A binder for this site on Mycoplasma pneumoniae hypoxanthine-guanine phosphoribosyltransferase faces a mixed chemical problem. A helix and neighbouring strands place nonpolar surface right beside charged side chains and backbone groups, so covering the one risks burying the others without partners. The binder here is a nanobody.

Target sequence: MGIKSIIIDQKQVEAGCNAALKWCNEHFAGKQVIVLGILKGCIPFLGKLISQFTFDLQLDFVAVASYHGGSRQQEAPKIVLDMSHDPKGKDILLIEDIVDSGRSIKLVLDLLHTRKAKSVILVSFIEKLKPREADIKVDYSCFKNQDEFLVGFGLDYQGFYRNLPYVGVFDPEDN

Starting nanobody: EVQLVESGGGVVQPGGSLRLSCVASRITISNRAMAWYRQTPGNQRDWLATIFSAGVTAYADSVKGRFTVSRDNAKNTVYLQMNSLRPEDTALYYCRDIDTGYWGQGTLVTVSS

Backbone model:
């Protein structure tokens, strides 16, 4: 098992974060925002951004699990750590490492809508270009990717590799 | 398979300007990150500039203020405008599609008096 290739090297990761930072600072200028990270993968990306945001914010987190109980039916995602601030009437900046199927994101978006958030802007580090199971909109993404298995910069395999300063293509069957 | 073809390299005097082009085929360059790198003999390829989705650009410190990356989606082409060229800018210049990791063949820029 190993990293087959580096597709987003460390300098590109840093440049991508700086581009997203500029986009967010322009988009949220003059607003009070809840910055909501989806744990655990958001941490490296959000960590590059949070201390450089120029708008007023409260930092918050949510964690979603797609626990599979061995059923033939696909289990829906569930909130396992809820946010602590009330999103009612607030502009929300939702931070994710990667948007793939969109199921976890859809749950969080529906929650924020039910709780009467004023607006929700989804910013992702990576967006997969394949058709999604859930109907969601990604407002900004730093990078696109077709459909490779990725690790690094928050992306994991079995909890490992989140700390890599780059994104690589991973082959669980390679030595 | 992706093809990236760089052109526009040549010999130029210090202080001069060149515009490099990177024509892409079998991908659409809109809504993705496209980057320029350069390489001198015996060294790794150095990142210079990236144009991201929505048109945001980023530059290495060594070229900021002198180089400008842009693209023309209708021509499926990425450009690197290089101004105020210096002898240390002499290198082989590469275009890269970050999404796929593919590199072009490179175009040579020589800056000499």
């Amino acid at each position: 098992m190993g990293i087959k290739s580096i597709i987003i090297d460390q300098k590109q990761v840093e440049a991508g974060c700086n581009a997203a930072l500029k986009w967010c600072n322009e988009h949220f200028a003059g607003k009070q925002v809840i910055v909501l990270g989806i744990l655990k993968g958001c941490i490296p990306f959000l960590g590059k951004l949070i201390s450089q945001f120029t708008f007023d914010l409260q930092l918050d987190f949510v964690a979603v699990a797609s626990y599979h109980g061995g059923s033939r039916q696909q289990e829906a995602p569930k909130i396992v750590l809820d946010m602590s601030h009330d999103p009612k009437g607030k502009d929300i900046l939702l931070i994710e490492d990667i948007v793939d199927s969109g199921r976890s994101i859809k749950l969080v978006l529906d929650l924020l809508h039910t709780r009467k958030a004023k607006s929700v802007i989804l910013v992702s580090f990576i967006e997969k270009l394949k058709p999604r199971e859930a109907d969601i909109k990604v407002d900004y993404s730093c990078f696109k990717n077709q459909d490779e298995f990725l690790v690094g910069f928050g992306l994991d395999y079995q909890g490992f590799y989140r700390n890599l300063p780059y994104v690589g293509v991973f082959d669980p069957e390679d030595n | 398979e992706v093809q990236l073809v760089e052109s526009g390299g040549g010999v130029v005097q210090p202080g001069g300007s060149l515009r490099l082009s990177c024509v892409a085929s079998r991908i659409t360059i809109s809504n993705r990150a496209m980057a320029w790198y350069r390489q001198t003999p015996g060294n790794q390829r150095d990142w210079l500039a990236t144009i991201f989705s929505a048109g945001v650009t980023a530059y290495a410190d060594s070229v900021k203020g002198r180089f400008t990356v842009s693209r023309d989606n209708a021509k499926n082409t990425v450009y690197l405008q290089m101004n105020s060229l210096r002898p240390e800018d002499t290198a082989l210049y590469y275009c890269r599609d970050i999404d796929t990791g593919y590199w072009g063949q490179g175009t040579l820029v020589t800056v000499s008096s």

Numbering runs sequentially along each chain, not by an antibody scheme. All structures are computed, and every effect reflects how a predicted interface is rated, not a measurement.

Initially, the nanobody's W47 and F52 rest on the target helix, Y37 and T50 hydrogen-bond to target Q12, and A33, F52 and I98 surround target F143. Each candidate mutates the baseline, the best design so far. Mutations always belong to the nanobody.

## Candidate 1

What does I98V do in CDR3? The modelled interaction gets much weaker. I98 lies against target Q12 and F143, whereas the valine variant cannot be placed reliably. Losing one carbon may loosen the packing in this version of the loop.

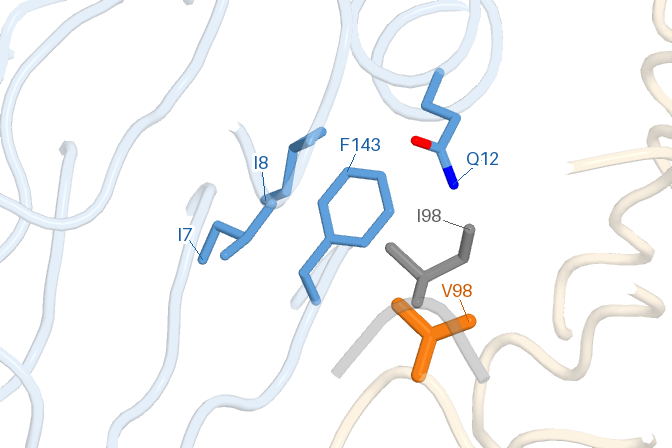
I98V near target I7, I8, Q12 and F143, with the old side chain gray, the new one orange and target residues blue. Only one of the repeated predictions is pictured each time, with dashes for its possible hydrogen bonds; the text follows the consensus of the predictions, so the two can differ.

## Candidate 2

How do N31D in CDR1 and F52L in CDR2 fare? Together they are predicted to be very harmful. N31 has a backbone hydrogen bond to target K144, and F52 covers target A15, G16, A19 and F143. No dependable pose remains. Leucine may not replace the broad ring, but the two effects are inseparable.

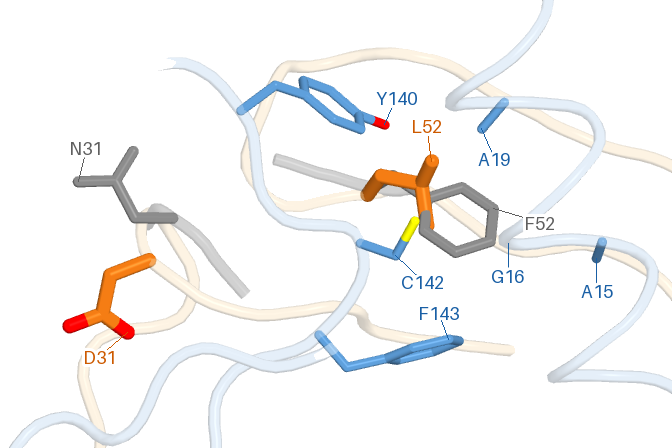
F52L and N31D overlaid on the earlier pose, with target A15, G16, A19 and F143.

## Candidate 3

What follows from A33I and F52W? The computed interaction weakens sharply, leaving the binding position uncertain. Both original residues touch target F143 and both replacements are larger, so crowding at either position is plausible.

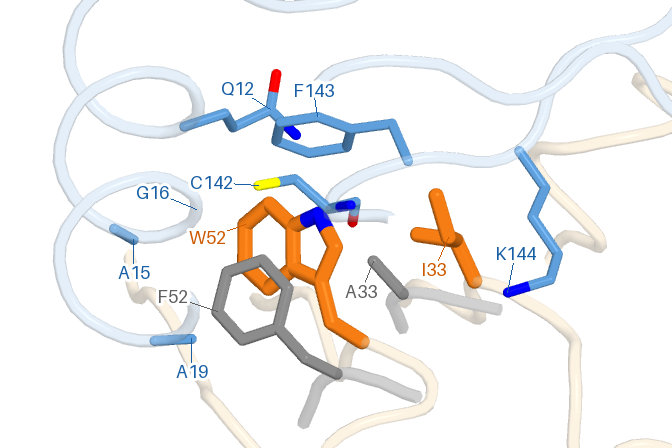
F52W and A33I beside target A15, G16, A19 and F143.

## Candidate 4

What about N31T with D99F? A large loss of predicted strength results. Both original residues meet target K144, N31 through a backbone hydrogen bond and D99 through packing. Without a trustworthy new pose, neither threonine nor the aromatic ring can be singled out.

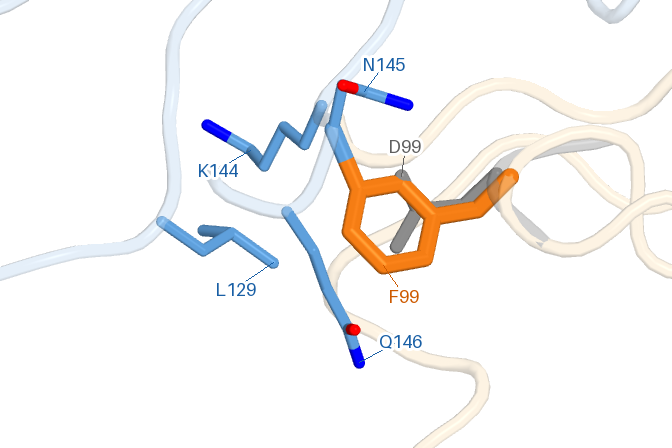
D99F near target L129, K144, N145 and Q146.

## Candidate 5

How does I98V behave alongside D99E? The pair is predicted to be very harmful. Glutamate keeps the negative charge beside target K144 and adds reach, but no convincing complex forms. I98V alone has a similar effect, so this says little about glutamate.

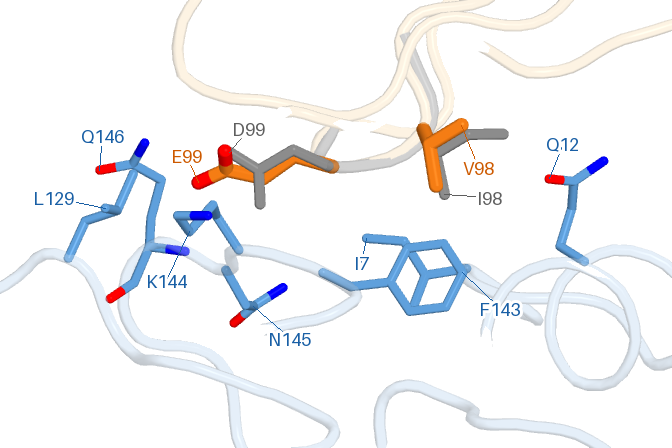
D99E and I98V overlaid on the earlier pose, with target Q12, F143 and K144.

## Candidate 6

What happens with A35L and D99N? The modelled interaction becomes far weaker, and its geometry is unresolved. A35 only grazes target Q12, yet leucine might not fit there. Asparagine also removes a charge near target K144, so the cause is open.

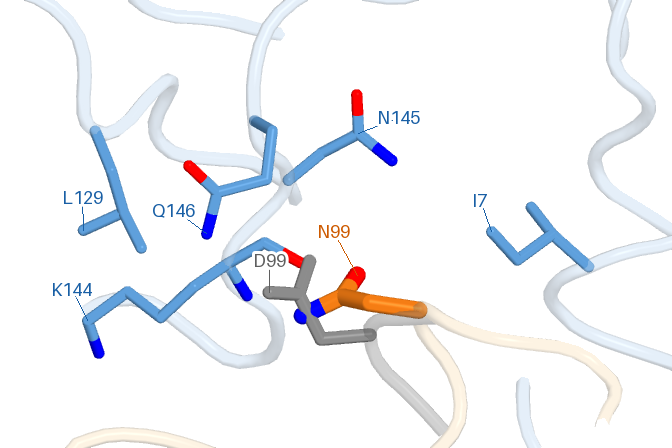
D99N overlaid on the earlier pose, near target L129, K144, N145 and Q146.

## Candidate 7

What does R96S do in CDR3? It is predicted to be harmful. R96 forms a salt bridge with target D9 and a hydrogen bond to the backbone of target I7. Serine is neutral and much shorter, which may explain why no reliable pose emerges.

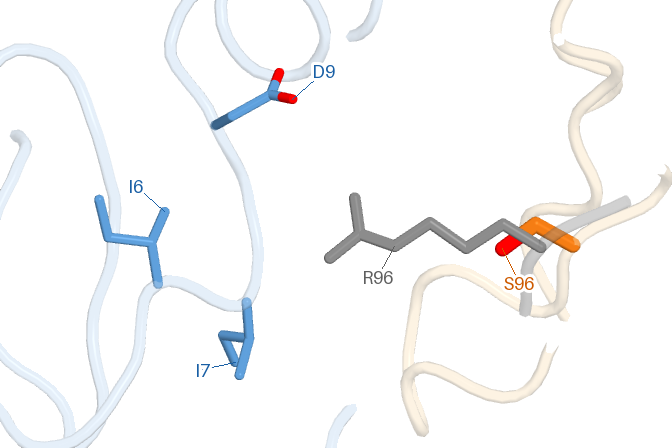
R96S near target I6, I7 and D9.

## Candidate 8

How do I98M and D99W compare with the baseline? They are predicted to be harmless, with no clear gain. Flexible methionine retains the packing on target Q12 and F143. W99 extends beyond target K144 to L129, N145 and Q146, with a backbone hydrogen bond to N145. Meanwhile, nanobody S53 loses its bond to the target S141 backbone. The baseline stays.

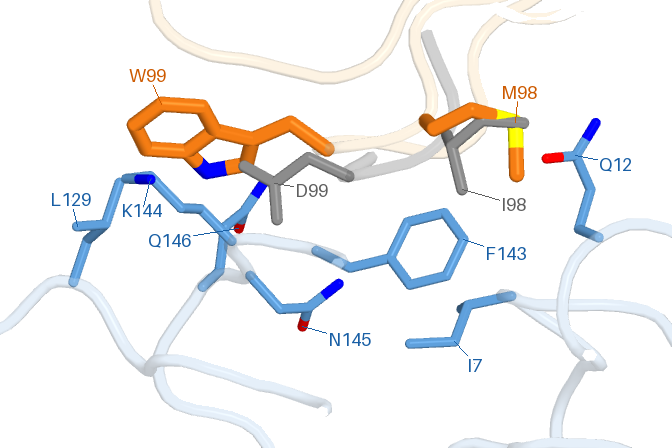
D99W and I98M among target Q12, L129, F143, K144, N145 and Q146.

## Candidate 9

What is the effect of D99G? The modelled interaction gets much stronger, and this becomes the baseline. Position 99 trades packing on target K144 for a backbone hydrogen bond to target N145. Nanobody R32 now lies against target L129 and K144, and I98 reaches target I8. Glycine may let the loops settle more favorably, outweighing the loss of the Y37 bond to target Q12 and the R96 salt bridge.

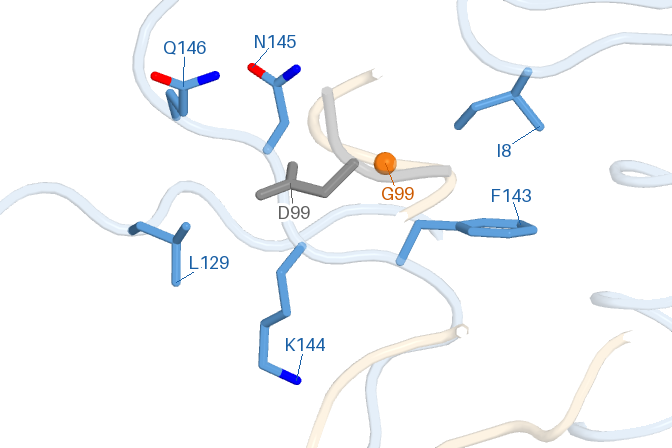
D99G near target I8, L129, F143, K144, N145 and Q146.

## Candidate 10

Where do I98D and Y102Q lead? Predicted binding drops steeply, with no credible pose. Y102 merely brushes target Q146, whereas I98 nestles against target I8, Q12 and F143. Burying a charge in that largely nonpolar spot is the likelier problem, though it is not isolated.

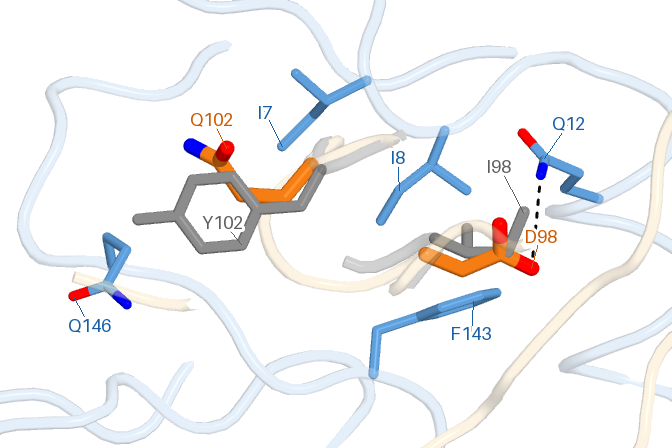
I98D and Y102Q with target I8, Q12, F143 and Q146.

## Candidate 11

What do N31D and I98V do together? They are predicted to be helpful, and both join the baseline. The contacts do not explain the gain: D31 keeps the backbone bond and packing with target K144, while V98 still touches target I8, Q12 and F143. Aspartate may attract the lysine. Valine's cost in candidate 1 evidently depends on context, perhaps on residue 99.

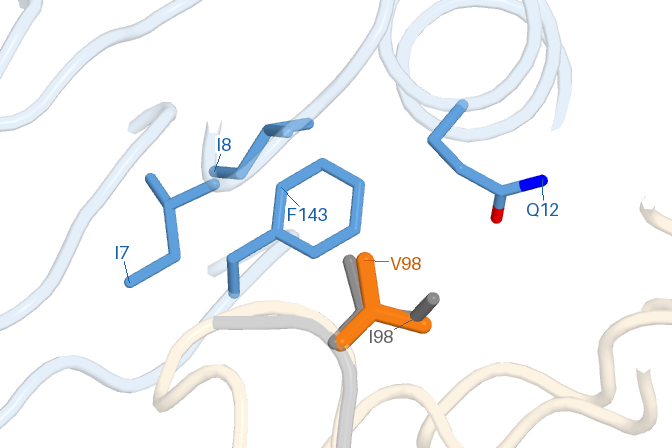
I98V beside target I7, I8, Q12 and F143.

## Candidate 12

How do G99D and Y102L fare? The computed interaction is much weaker. D99 keeps the backbone bond to target N145 and engages target K144, but nanobody D31 and R32 stop packing against that lysine. Nanobody V56 leaves target K22, and L102 has no lasting contact. Aspartate may displace CDR1, although leucine could contribute.

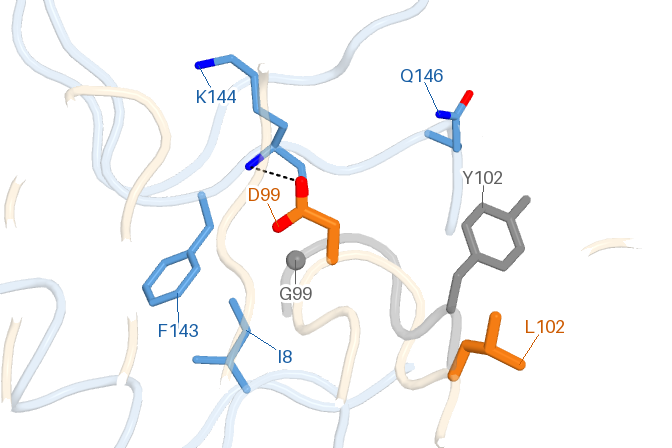
G99D and Y102L with target I8, F143, K144 and Q146.

## Candidate 13

What comes of A58L in CDR2 with R96Q? The prediction is that they do considerable harm. Leucine turns a glancing contact with target A15 into real packing, but glutamine loses arginine's bond to the target I7 backbone. That loss echoes R96S, without clearing leucine of blame.

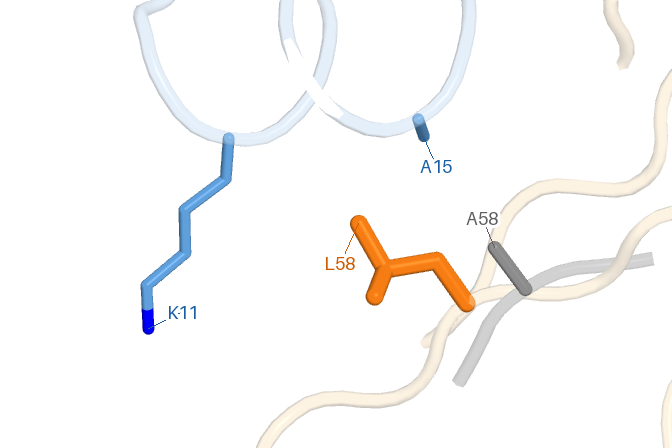
A58L beside target K11 and A15.

## Candidate 14

What do A54P and V56A do in CDR2? The modelled interaction gets stronger, and both are carried forward. Position 54 goes from packing on target Y140 to skimming it and target W23. A56 keeps target A19 but gives up K22, while nanobody S53 gains a backbone hydrogen bond to target Y140. A stiffer, trimmer loop may position that bond, but neither mutation is tested alone.

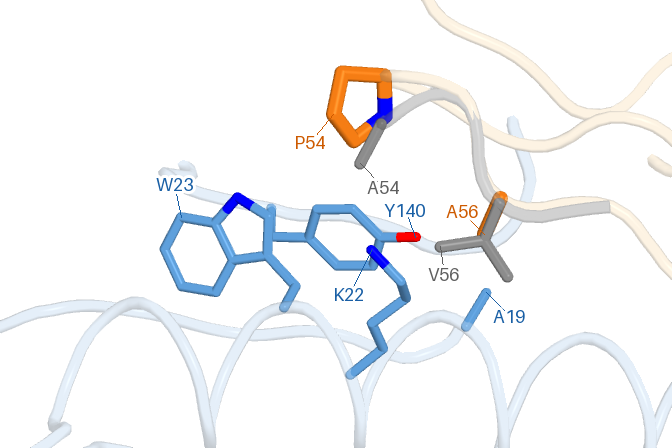
V56A and A54P near target A19, K22, W23 and Y140.

## Candidate 15

What is the result of F52Y with Y102S? They are predicted to be strongly harmful. Tyrosine preserves the ring's contacts and adds a hydrogen bond to the target G16 backbone, while S102 loses the faint touch on target Q146. Nanobody R32 leaves target L129, and S53 and T100 lose their backbone bonds to target Y140 and Q146, respectively. Accommodating the hydroxyl may shift the binder, though serine could also matter.

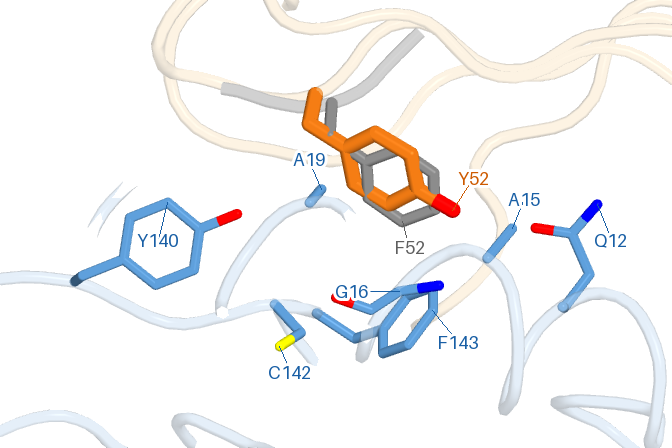
F52Y near target A15, G16, A19, Y140 and F143.

## Candidate 16

What about F52Y with G99W? The modelled interaction weakens greatly, and no pose is dependable. The mutations add bulk both against the target helix and beside target N145. Tryptophan is tolerated in candidate 8, which casts suspicion on tyrosine, but there it replaces aspartate rather than glycine.

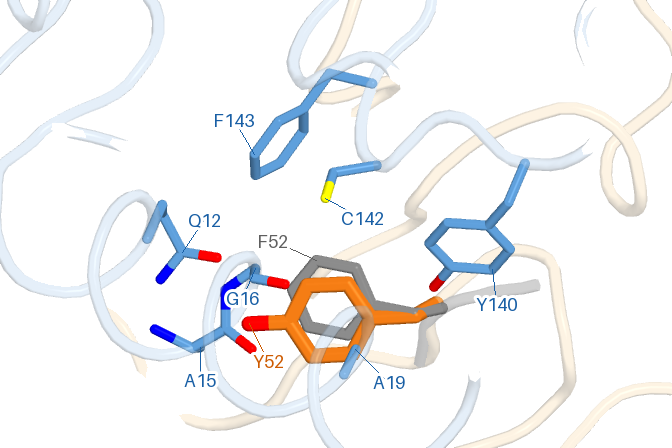
F52Y overlaid on the earlier pose, with target A15, G16, A19 and F143.

## Candidate 17

What does G99D do alone? Predicted binding is far weaker. D99 packs on target K144 and N145 and hydrogen-bonds to both, but nanobody D31 loses its hold on K144 and R32 leaves target L129. Since the N145 bond survives, glycine's advantage probably lies in how it lets the neighbouring residues sit.

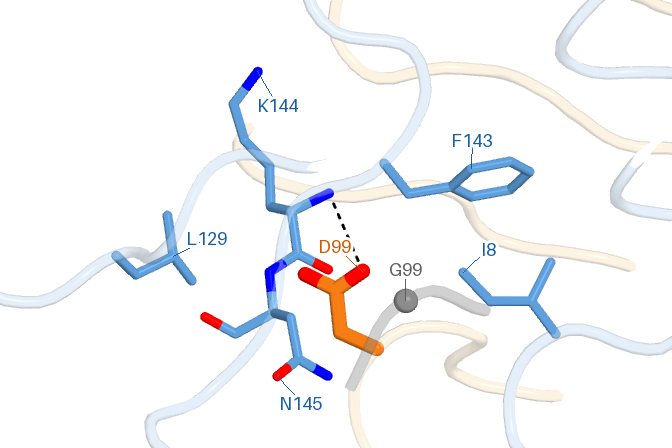
G99D near target I8, L129, F143, K144 and N145.

## Candidate 18

How does R32I fare in CDR1? It is predicted to be very harmful. Arginine spans target L129 and K144, while isoleucine reaches only K144. Nanobody D31 also loses packing on K144, S53 its bond to target Y140, and A56 its contact with target A19. A few contacts appear elsewhere, but arginine's length seems to help seat the whole binder.

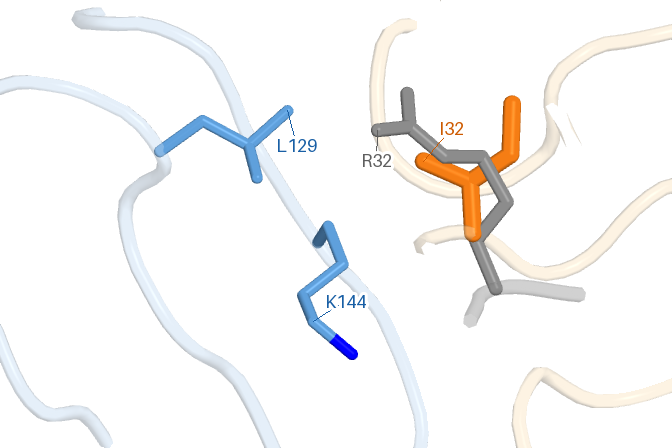
R32I beside target L129 and K144.

## What the predictions favor

The best design is candidate 14, which carries N31D, A54P, V56A, I98V and D99G. Its interface is confidently modelled and predicted to be much stronger than the starting one.

Final nanobody: EVQLVESGGGVVQPGGSLRLSCVASRITISDRAMAWYRQTPGNQRDWLATIFSPGATAYADSVKGRFTVSRDNAKNTVYLQMNSLRPEDTALYYCRDVGTGYWGQGTLVTVSS

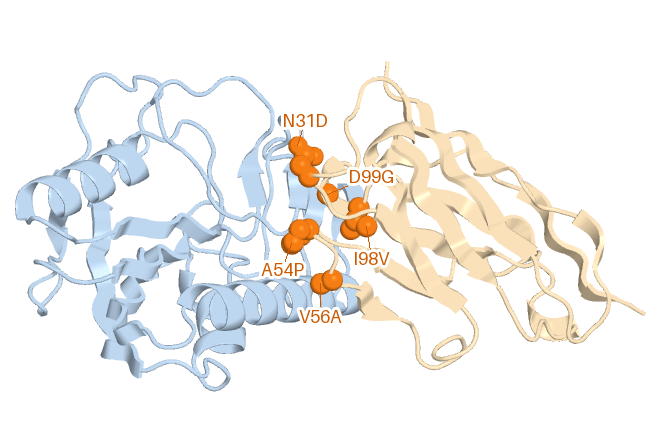
The final complex, with the target pale blue, the nanobody pale orange and side chains that differ from the start as orange spheres.

On the nonpolar patch formed by target A15, G16, A19 and F143, the predictions favor the nanobody's F52, with small A33 and nonpolar V98 also meeting F143. Around it, nanobody Y37 and T50 hydrogen-bond to target D9 and Q12, respectively, and W47 packs on the helix, though these three are never varied.

Along target K144 to Q146, the predictions favor backbone hydrogen bonds from nanobody D31, G99 and T100, with glycine the best-supported single change. Long arginines suit binder positions 32 and 96, reaching target L129 and the I7 backbone. P54 and A56 are favored as a pair.

The clearest things to avoid are aspartate at binder position 99 and shortening either arginine. Replacing F52 or putting a charge at 98 also looks unfavorable, although those changes appear only in combinations. An added contact is no guarantee of a predicted gain when neighbouring residues lose theirs.